The target is a GPW/gp25 family protein from Kordiimonadales.

Target sequence: MVTLEEDIVQSLIILLGTTPGERPMRPDYGCDLHRYLFEELDDSLCRYLRNLIQIAINRYEPRIDLNSVEYRADTAIGLIEFDIVYSVRTTSKVGNIVYPLYLEGGQPA

Starting nanobody, numbered sequentially rather than by an antibody scheme: DVQLQASGGGSVQAGGSLRLSCVASQNISSGFPVGWYRQVPGSQRERVALIFRGRAYYAGSVEGRFTISRDNAKNSIYLQMNNLKPEDSAVYYCRAVFGKEYWGQGTQVTVSS

A model of the two together, with the target as the first chain:
């Protein structure tokens, strides 16, 4: 049995992991994070990706109010972890997820 | 909720070895980062090693000396620490992500000269 809170977590992971155009019936659904897979990880890129995440969540996950998206970057390995905190509108409960994104660009060999 | 139980810390002389273990109360997903962090008082917690998408990553200061591994049948993550140095002394925390972030309670590692 999947609770509302669990369903929201799954929905967010799917949203952020979907490239726009992958869903024929909803071609604008998703978040275009993989477009930057080969970019070098820096703070400017992290802020830009954070904004893409905020826009996608606000557009496609109506069950929550998004409180914050913060990030922790490990430039040595090209890993960004987005800390996404939200409130469930119907219950007022606070939830959170950590969404990892691995970029291949700029990696040491 | 997932619970992580860390163990295996202790006192050892420089050049010695320790093996840290972290047991999860549920299966550990391979699609999310799992790993070990450490913290010295007054400093931020730092990544020591992690597994993500089938690859292991290490802090430069421990590469070649530490090995992270997992045993899915036991829901466990291990850190084999060889050739320990005094600067490796810290509280070691396991961390796993299953949508949410979970931390173990920490295990103290102390390396004397």
């Amino acid at each position: 049995m999947v609770t509302l809170e669990e369903d929201i977590v799954q929905s967010l992971i799917i949203l952020l992991g979907t490239t726009p155009g992958e869903r024929p019936m909803r071609p604008d659904y998703g978040c275009d994070l993989h477009r930057y897979l080969f970019e070098e990880l820096d703070d400017s890129l992290c802020r830009y990706l954070r904004n893409l995440i905020q826009i996608a969540i606000n557009r496609y996950e109506p069950r929550i109010d998004l409180n914050s998206v913060e990030y922790r970057a490990d430039t040595a390995i090209g890993l960004i972890e987005f800390d996404i905190v939200y409130s469930v509108r119907t219950t007022s409960k606070v939830g959170n997820i950590v969404y990892p994104l691995y970029l291949e660009g700029g990696q040491p060999a | 909720d997932v619970q992580l139980q860390a163990s295996g810390g202790g006192s050892v002389q420089a050049g010695g070895s320790l093996r840290l273990s972290c047991v999860a109360s549920q299966n550990i997903s391979s699609g999310f980062p799992v790993g070990w962090y450490r913290q010295v008082p007054g400093s931020q917690r730092e990544r020591v090693a992690l597994i993500f998408r089938g690859r292991a990553y290490y802090a430069g200061s421990v590469e070649g000396r530490f090995t992270i591994s997992r045993d899915n049948a036991k829901n466990s993550i291990y850190l084999q620490m060889n050739n320990l140095k005094p600067e490796d002394s810290a509280v070691y925390y396991c961390r796993a992500v299953f949508g949410k972030e979970y931390w173990g309670q920490g295990t103290q590692v102390t390396v004397s000269s």

All structures and binding outcomes here come from computational predictions, not measurements.

## Variant 1: Pro33Leu/Phe52Tyr

Predicted binding by Pro33Leu/Phe52Tyr surpasses that of the starting design. In CDR1, leucine keeps proline's contact with target Pro100. In CDR2, tyrosine still lies against target Pro100 and Tyr102, losing Leu79 but adding a hydrogen bond to the Pro100 backbone. That bond plausibly helps, though neither substitution is tested alone. Binder Phe98 also replaces Phe32 against target Ile13, and binder Glu101 loses its salt bridge to target Arg72. This variant becomes the incumbent, the design on which further substitutions are made.

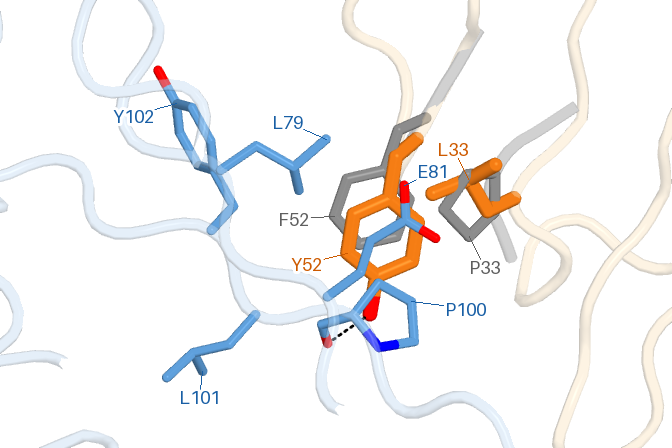
Phe52Tyr and Pro33Leu near target Leu79, Pro100 and Tyr102, with old side chains gray, new ones orange and target residues blue. In every panel, a dashed line is a polar contact in that particular model; some don't hold up in repeat predictions, and the text doesn't count them.

## Variant 2: Phe32Tyr/Gly99Ala

In the predictions, Phe32Tyr/Gly99Ala appears to compromise binding. Neither ring at CDR1 position 32 makes a lasting target contact. In CDR3, alanine keeps glycine's backbone hydrogen bond with target Val98 and adds contacts with Ile13 and Ile97, so extra contact alone does not ensure improvement.

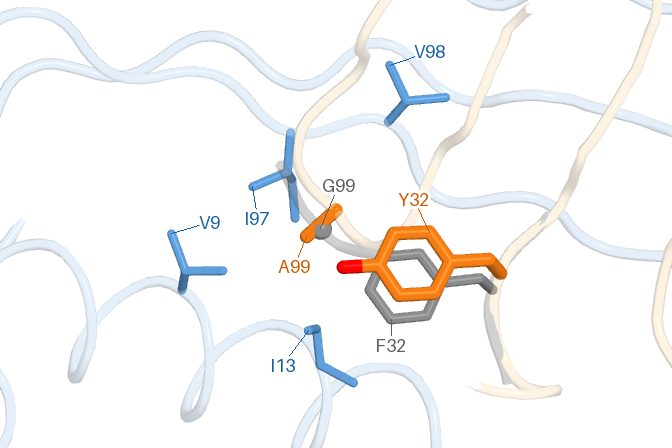
Gly99Ala and Phe32Tyr, with target Ile13, Ile97 and Val98.

## Variant 3: Leu33Arg/Gly99Tyr

Under Leu33Arg/Gly99Tyr, modelled affinity holds about steady, and the incumbent stays. Arg33 forms a salt bridge with target Glu81 and a hydrogen bond to Tyr102, while the new tyrosine reaches target Ile13, Tyr99 and Pro100. However, the nanobody shifts, and its Tyr52 loses both packing and hydrogen bonding with target Pro100. The gains and losses may cancel.

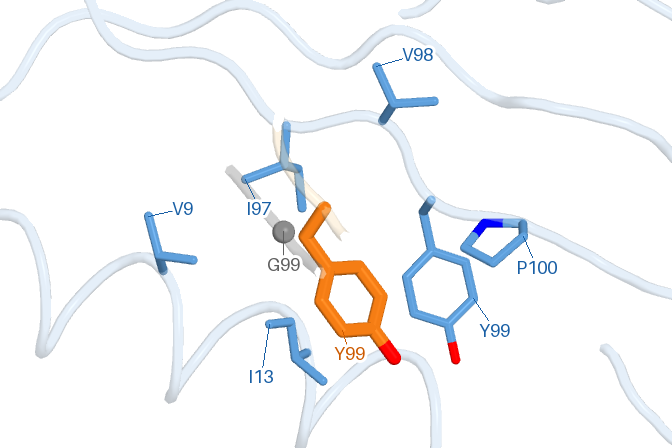
Gly99Tyr, with target Ile13, Val98, Tyr99 and Pro100.

## Variant 4: Phe32Tyr/Tyr57Leu

Computed binding by Phe32Tyr/Tyr57Leu exceeds the incumbent's, and both substitutions carry forward. In CDR2, Leu57 touches target Ile77 and Tyr102 as tyrosine did, while binder Tyr32 has no stable partner. Binder Leu33 now reaches target Leu79. The smaller side chain at 57 may let these hydrophobic surfaces settle together.

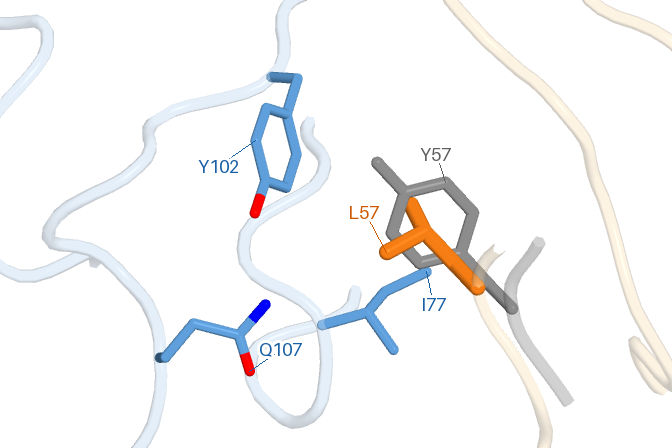
Tyr57Leu beside target Ile77 and Tyr102.

## Variant 5: Arg53Tyr/Gly99Ala

Arg53Tyr/Gly99Ala is predicted to weaken binding. CDR2 position 53 has no persistent target contact before or after. Ala99 again meets target Ile13 and Ile97, while binder Glu101 leaves target Val98. Two setbacks sharing alanine suggest that it suits this loop less well than glycine, although both include another substitution.

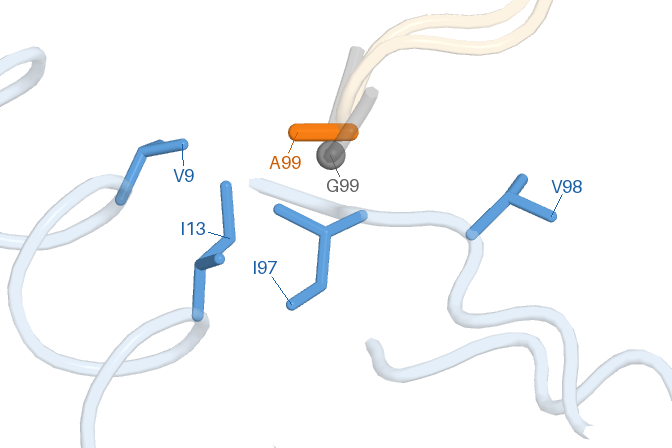
Gly99Ala beside target Ile13, Ile97 and Val98.

## Variant 6: Leu50Tyr/Phe98Val

With Leu50Tyr/Phe98Val, expected affinity falls sharply. In CDR2, Tyr50 rests against target Ile77 and Leu79, which leucine only grazed. In CDR3, shortening Phe98 to valine removes its contact with target Ile13. Losing that hydrophobic cover could be costly, as could accommodating a bulky ring at 50.

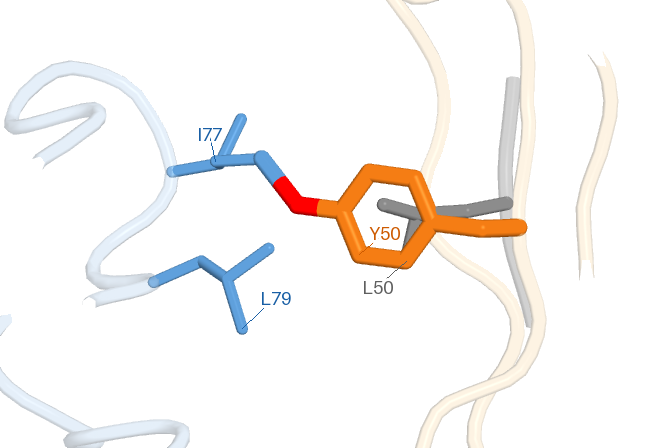
Leu50Tyr beside target Ile77 and Leu79.

## Variant 7: Leu57Phe/Gly99Pro

Predicted binding by Leu57Phe/Gly99Pro trails the incumbent's. Phe57 keeps leucine's partners, and Pro99 retains the backbone bond to target Val98 while adding Val9, Ile13 and Ile97. Meanwhile, binder Phe98 loses target Ile13 and binder Leu33 loses target Leu79. Rigid proline may gain its contacts at its neighbor's expense.

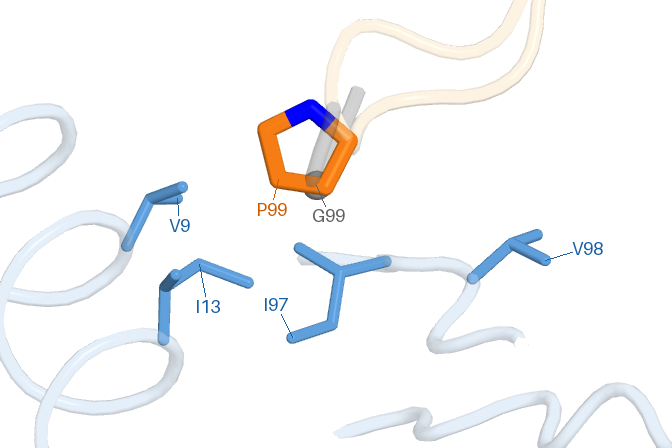
Gly99Pro, with target Val9, Ile13, Ile97 and Val98.

## Variant 8: Gly99Ser/Glu101Asp

As modelled, Gly99Ser/Glu101Asp appears to compromise binding severely. Ser99 adds contact with target Ile97, and the shorter Asp101 still touches target Val98. Binder Phe98 again loses target Ile13, which binder Tyr32 now reaches. A disturbed CDR3 is possible, but the contacts do not explain so large a loss.

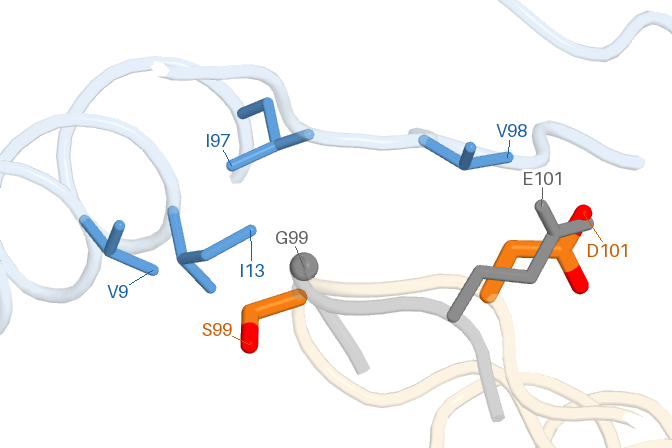
Gly99Ser and Glu101Asp, with target Ile13, Ile97 and Val98.

## Variant 9: Tyr58Phe/Glu101Lys

Under Tyr58Phe/Glu101Lys, computed affinity drops steeply. In the incumbent, Tyr58 only brushes target Ile77, and Glu101 lies against target Val98. The variant cannot be placed reliably on the target, so its contacts are unknown. Repulsion between the new lysine and target Arg72 is one conjecture.

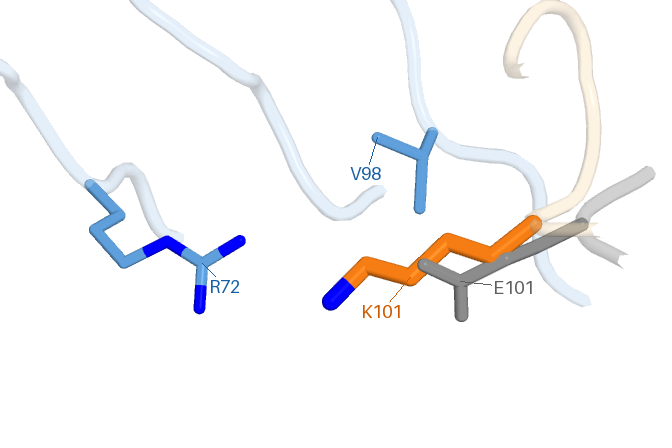
Glu101Lys, with target Arg72 and Val98.

## Variant 10: Tyr52Phe/Gly99Arg

Modelled binding by Tyr52Phe/Gly99Arg falls far short of the incumbent's. Phe52 stays against target Pro100 and Tyr102 but lacks the hydroxyl needed to bond to the Pro100 backbone. Arg99 reaches target Val9 and Ile13, while binder Phe98 loses its hold on the latter. Either change could hurt, and a restored salt bridge from binder Glu101 to target Arg72 does not rescue the pair.

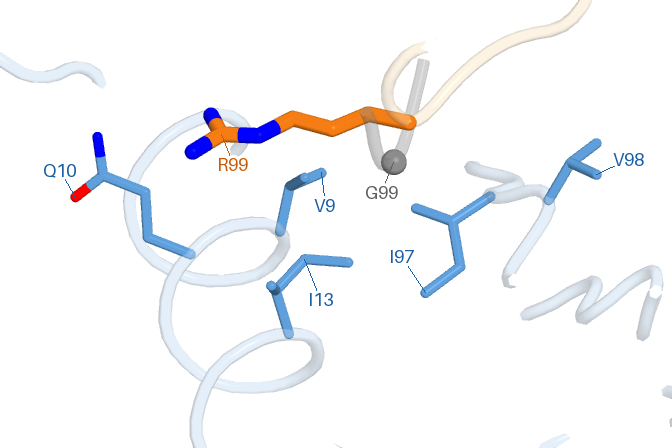
Gly99Arg, with target Val9, Ile13 and Val98.

## Variant 11: Tyr52Gln/Val97Leu

Tyr52Gln/Val97Leu is predicted to impair binding greatly. Gln52 hydrogen-bonds to the target backbone at Pro100 and Tyr102 but gives up the ring's packing on both. In CDR3, Leu97 keeps target Val98 and adds Pro100. The nanobody moves, and its Arg47 loses contact with target Ile77. Hydrogen bonds at 52 may be a poor replacement for an aromatic surface.

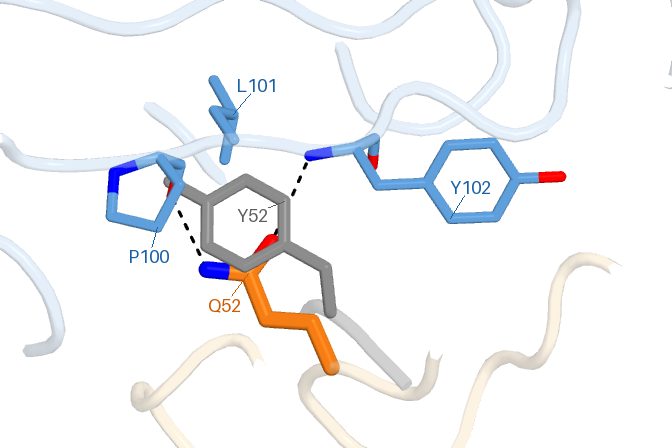
Tyr52Gln near target Pro100, Leu101 and Tyr102, with the old binder overlaid on the new pose.

## Variant 12: Leu57Val/Val97Thr

With Leu57Val/Val97Thr, expected affinity goes down sharply. The shorter Val57 keeps target Ile77 but no longer reaches Tyr102. Thr97, similar to valine in shape but more polar, only skims target Val98. Both substitutions reduce hydrophobic packing, a likely reason that such conservative changes cost so much.

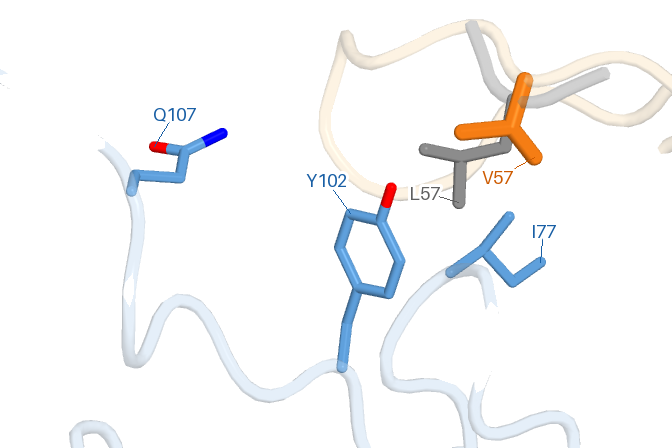
Leu57Val beside target Ile77 and Tyr102.

## Variant 13: Gly31Phe/Ala56Pro

Predicted binding by Gly31Phe/Ala56Pro surpasses the incumbent's, and both substitutions are kept. Neither position, in CDR1 and CDR2 respectively, consistently touches the target before or after. Yet binder Tyr32 now lies against target Ile13 and Tyr99 and hydrogen-bonds to the Val98 backbone, although binder Leu33 loses target Leu79. The benefit is probably indirect: replacing glycine and introducing proline both restrict the backbone, which may favor useful loop shapes.

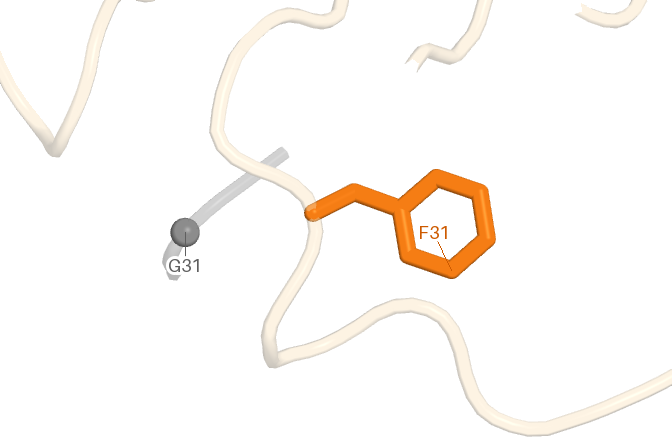
Gly31Phe, with no target residue near enough to be drawn.

## Variant 14: Tyr32Leu/Tyr52Val

In the predictions, Tyr32Leu/Tyr52Val appears to weaken binding relative to the new incumbent. Leu32 keeps target Tyr99 and Pro100 but loses Ile13 and the bond to Val98. Val52 keeps target Leu79 and Tyr102 but loses Leu101 and all contact with Pro100. These aliphatic side chains offer neither tyrosine's reach nor its hydroxyl.

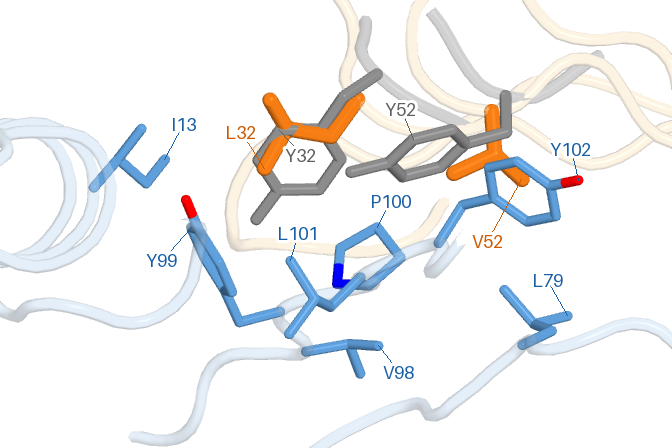
Tyr32Leu and Tyr52Val, with target Ile13, Leu79 and Val98 through Tyr102.

## Variant 15: Tyr32Lys/Leu50His

Under Tyr32Lys/Leu50His, modelled affinity falls a long way. Lys32 touches target Pro100 and hydrogen-bonds to Tyr99, but gives up Ile13 and the Val98 bond. His50 loses leucine's marginal contacts with target Ile77 and Leu79, and binder Arg53 loses a hydrogen bond to target Tyr99. The more polar replacements may be ill suited to this largely hydrophobic surface.

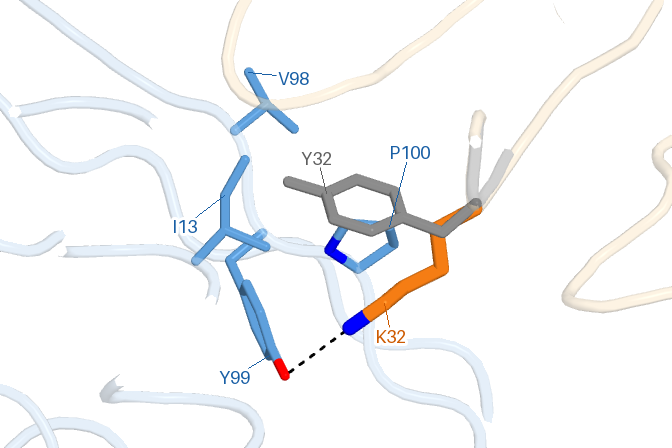
Tyr32Lys, with target Ile13, Val98, Tyr99 and Pro100.

## Variant 16: Phe98Leu/Gly99Leu

Computed binding by Phe98Leu/Gly99Leu lags far behind the incumbent's. Leu98 loses target Ile13 and merely brushes Val98, while Leu99 keeps the backbone bond and adds target Val9. Binder Tyr52 also loses target Leu79, and binder Arg53 its bond to target Tyr99. Shape, and not just hydrophobicity, seems to matter in this part of CDR3.

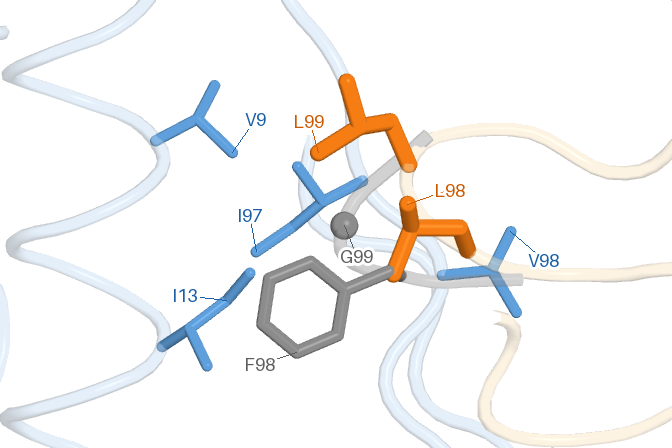
Gly99Leu and Phe98Leu, with target Val9, Ile13 and Val98.

## Variant 17: Leu57Phe/Arg95Asn

Leu57Phe/Arg95Asn is predicted to damage binding badly. The incumbent's Leu57 sits against target Ile77 and Tyr102, and its CDR3 Arg95 pairs with target Glu81 despite the nearby positive charge of target Arg72. Neutral asparagine cannot form that salt bridge. This may explain the loss, but the variant yields no reliable complex to inspect.

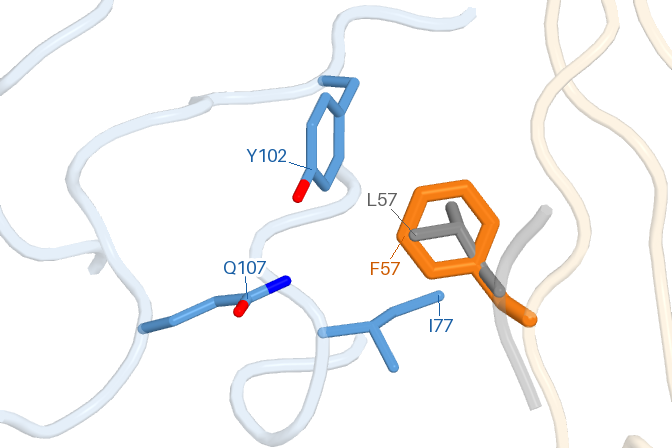
Leu57Phe, with target Ile77 and Tyr102.

## The resulting design

The best design is variant 13, which carries Gly31Phe/Phe32Tyr/Pro33Leu/Phe52Tyr/Ala56Pro/Tyr57Leu. Its predicted binding is far better than the starting nanobody's, and its interface is modelled with confidence.

Final sequence: DVQLQASGGGSVQAGGSLRLSCVASQNISSFYLVGWYRQVPGSQRERVALIYRGRPLYAGSVEGRFTISRDNAKNSIYLQMNNLKPEDSAVYYCRAVFGKEYWGQGTQVTVSS

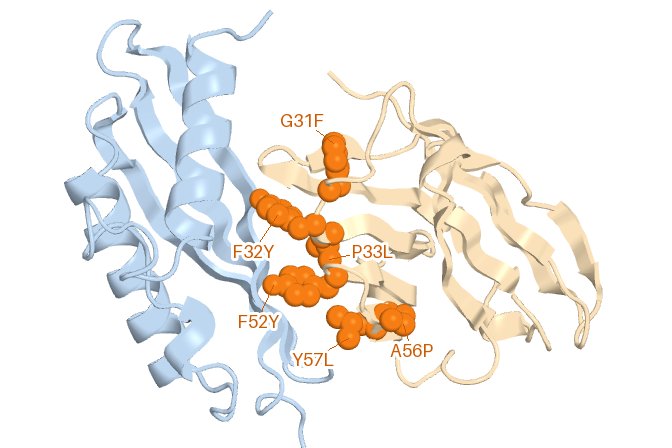
The final complex, with the target pale blue, the binder pale orange and side chains that differ from the start as orange spheres.

## What this target wants

The predictions favor a binder that covers the target strand from Val98 to Tyr102 while hydrogen-bonding to its backbone. Tyrosines at binder positions 32 and 52 do both jobs, with Tyr32 making its bond once Phe31 and Pro56 are present. Around them, the favored side chains are hydrophobic: Leu33 on target Pro100, Leu57 spanning target Ile77 and Tyr102, Val97 on target Val98, and Phe98 on the target's helical Ile13.

Binder arginines supply the charge pairing, with Arg47, Arg55 and Arg95 meeting target Asp74, Glu104 and Glu81 respectively. Of these, only Arg95 is ever substituted. Glycine remains the preferred choice at binder position 99, where it bonds backbone to backbone with target Val98. Larger residues there add contacts, but no variant carrying one improves on its incumbent.

The predictions argue against removing the rings at binder positions 32, 52 and 98, shortening Leu57, making positions 50 or 97 more polar, neutralizing Arg95 or replacing Glu101. Because every variant changes two residues, each of these preferences is an inference from paired substitutions.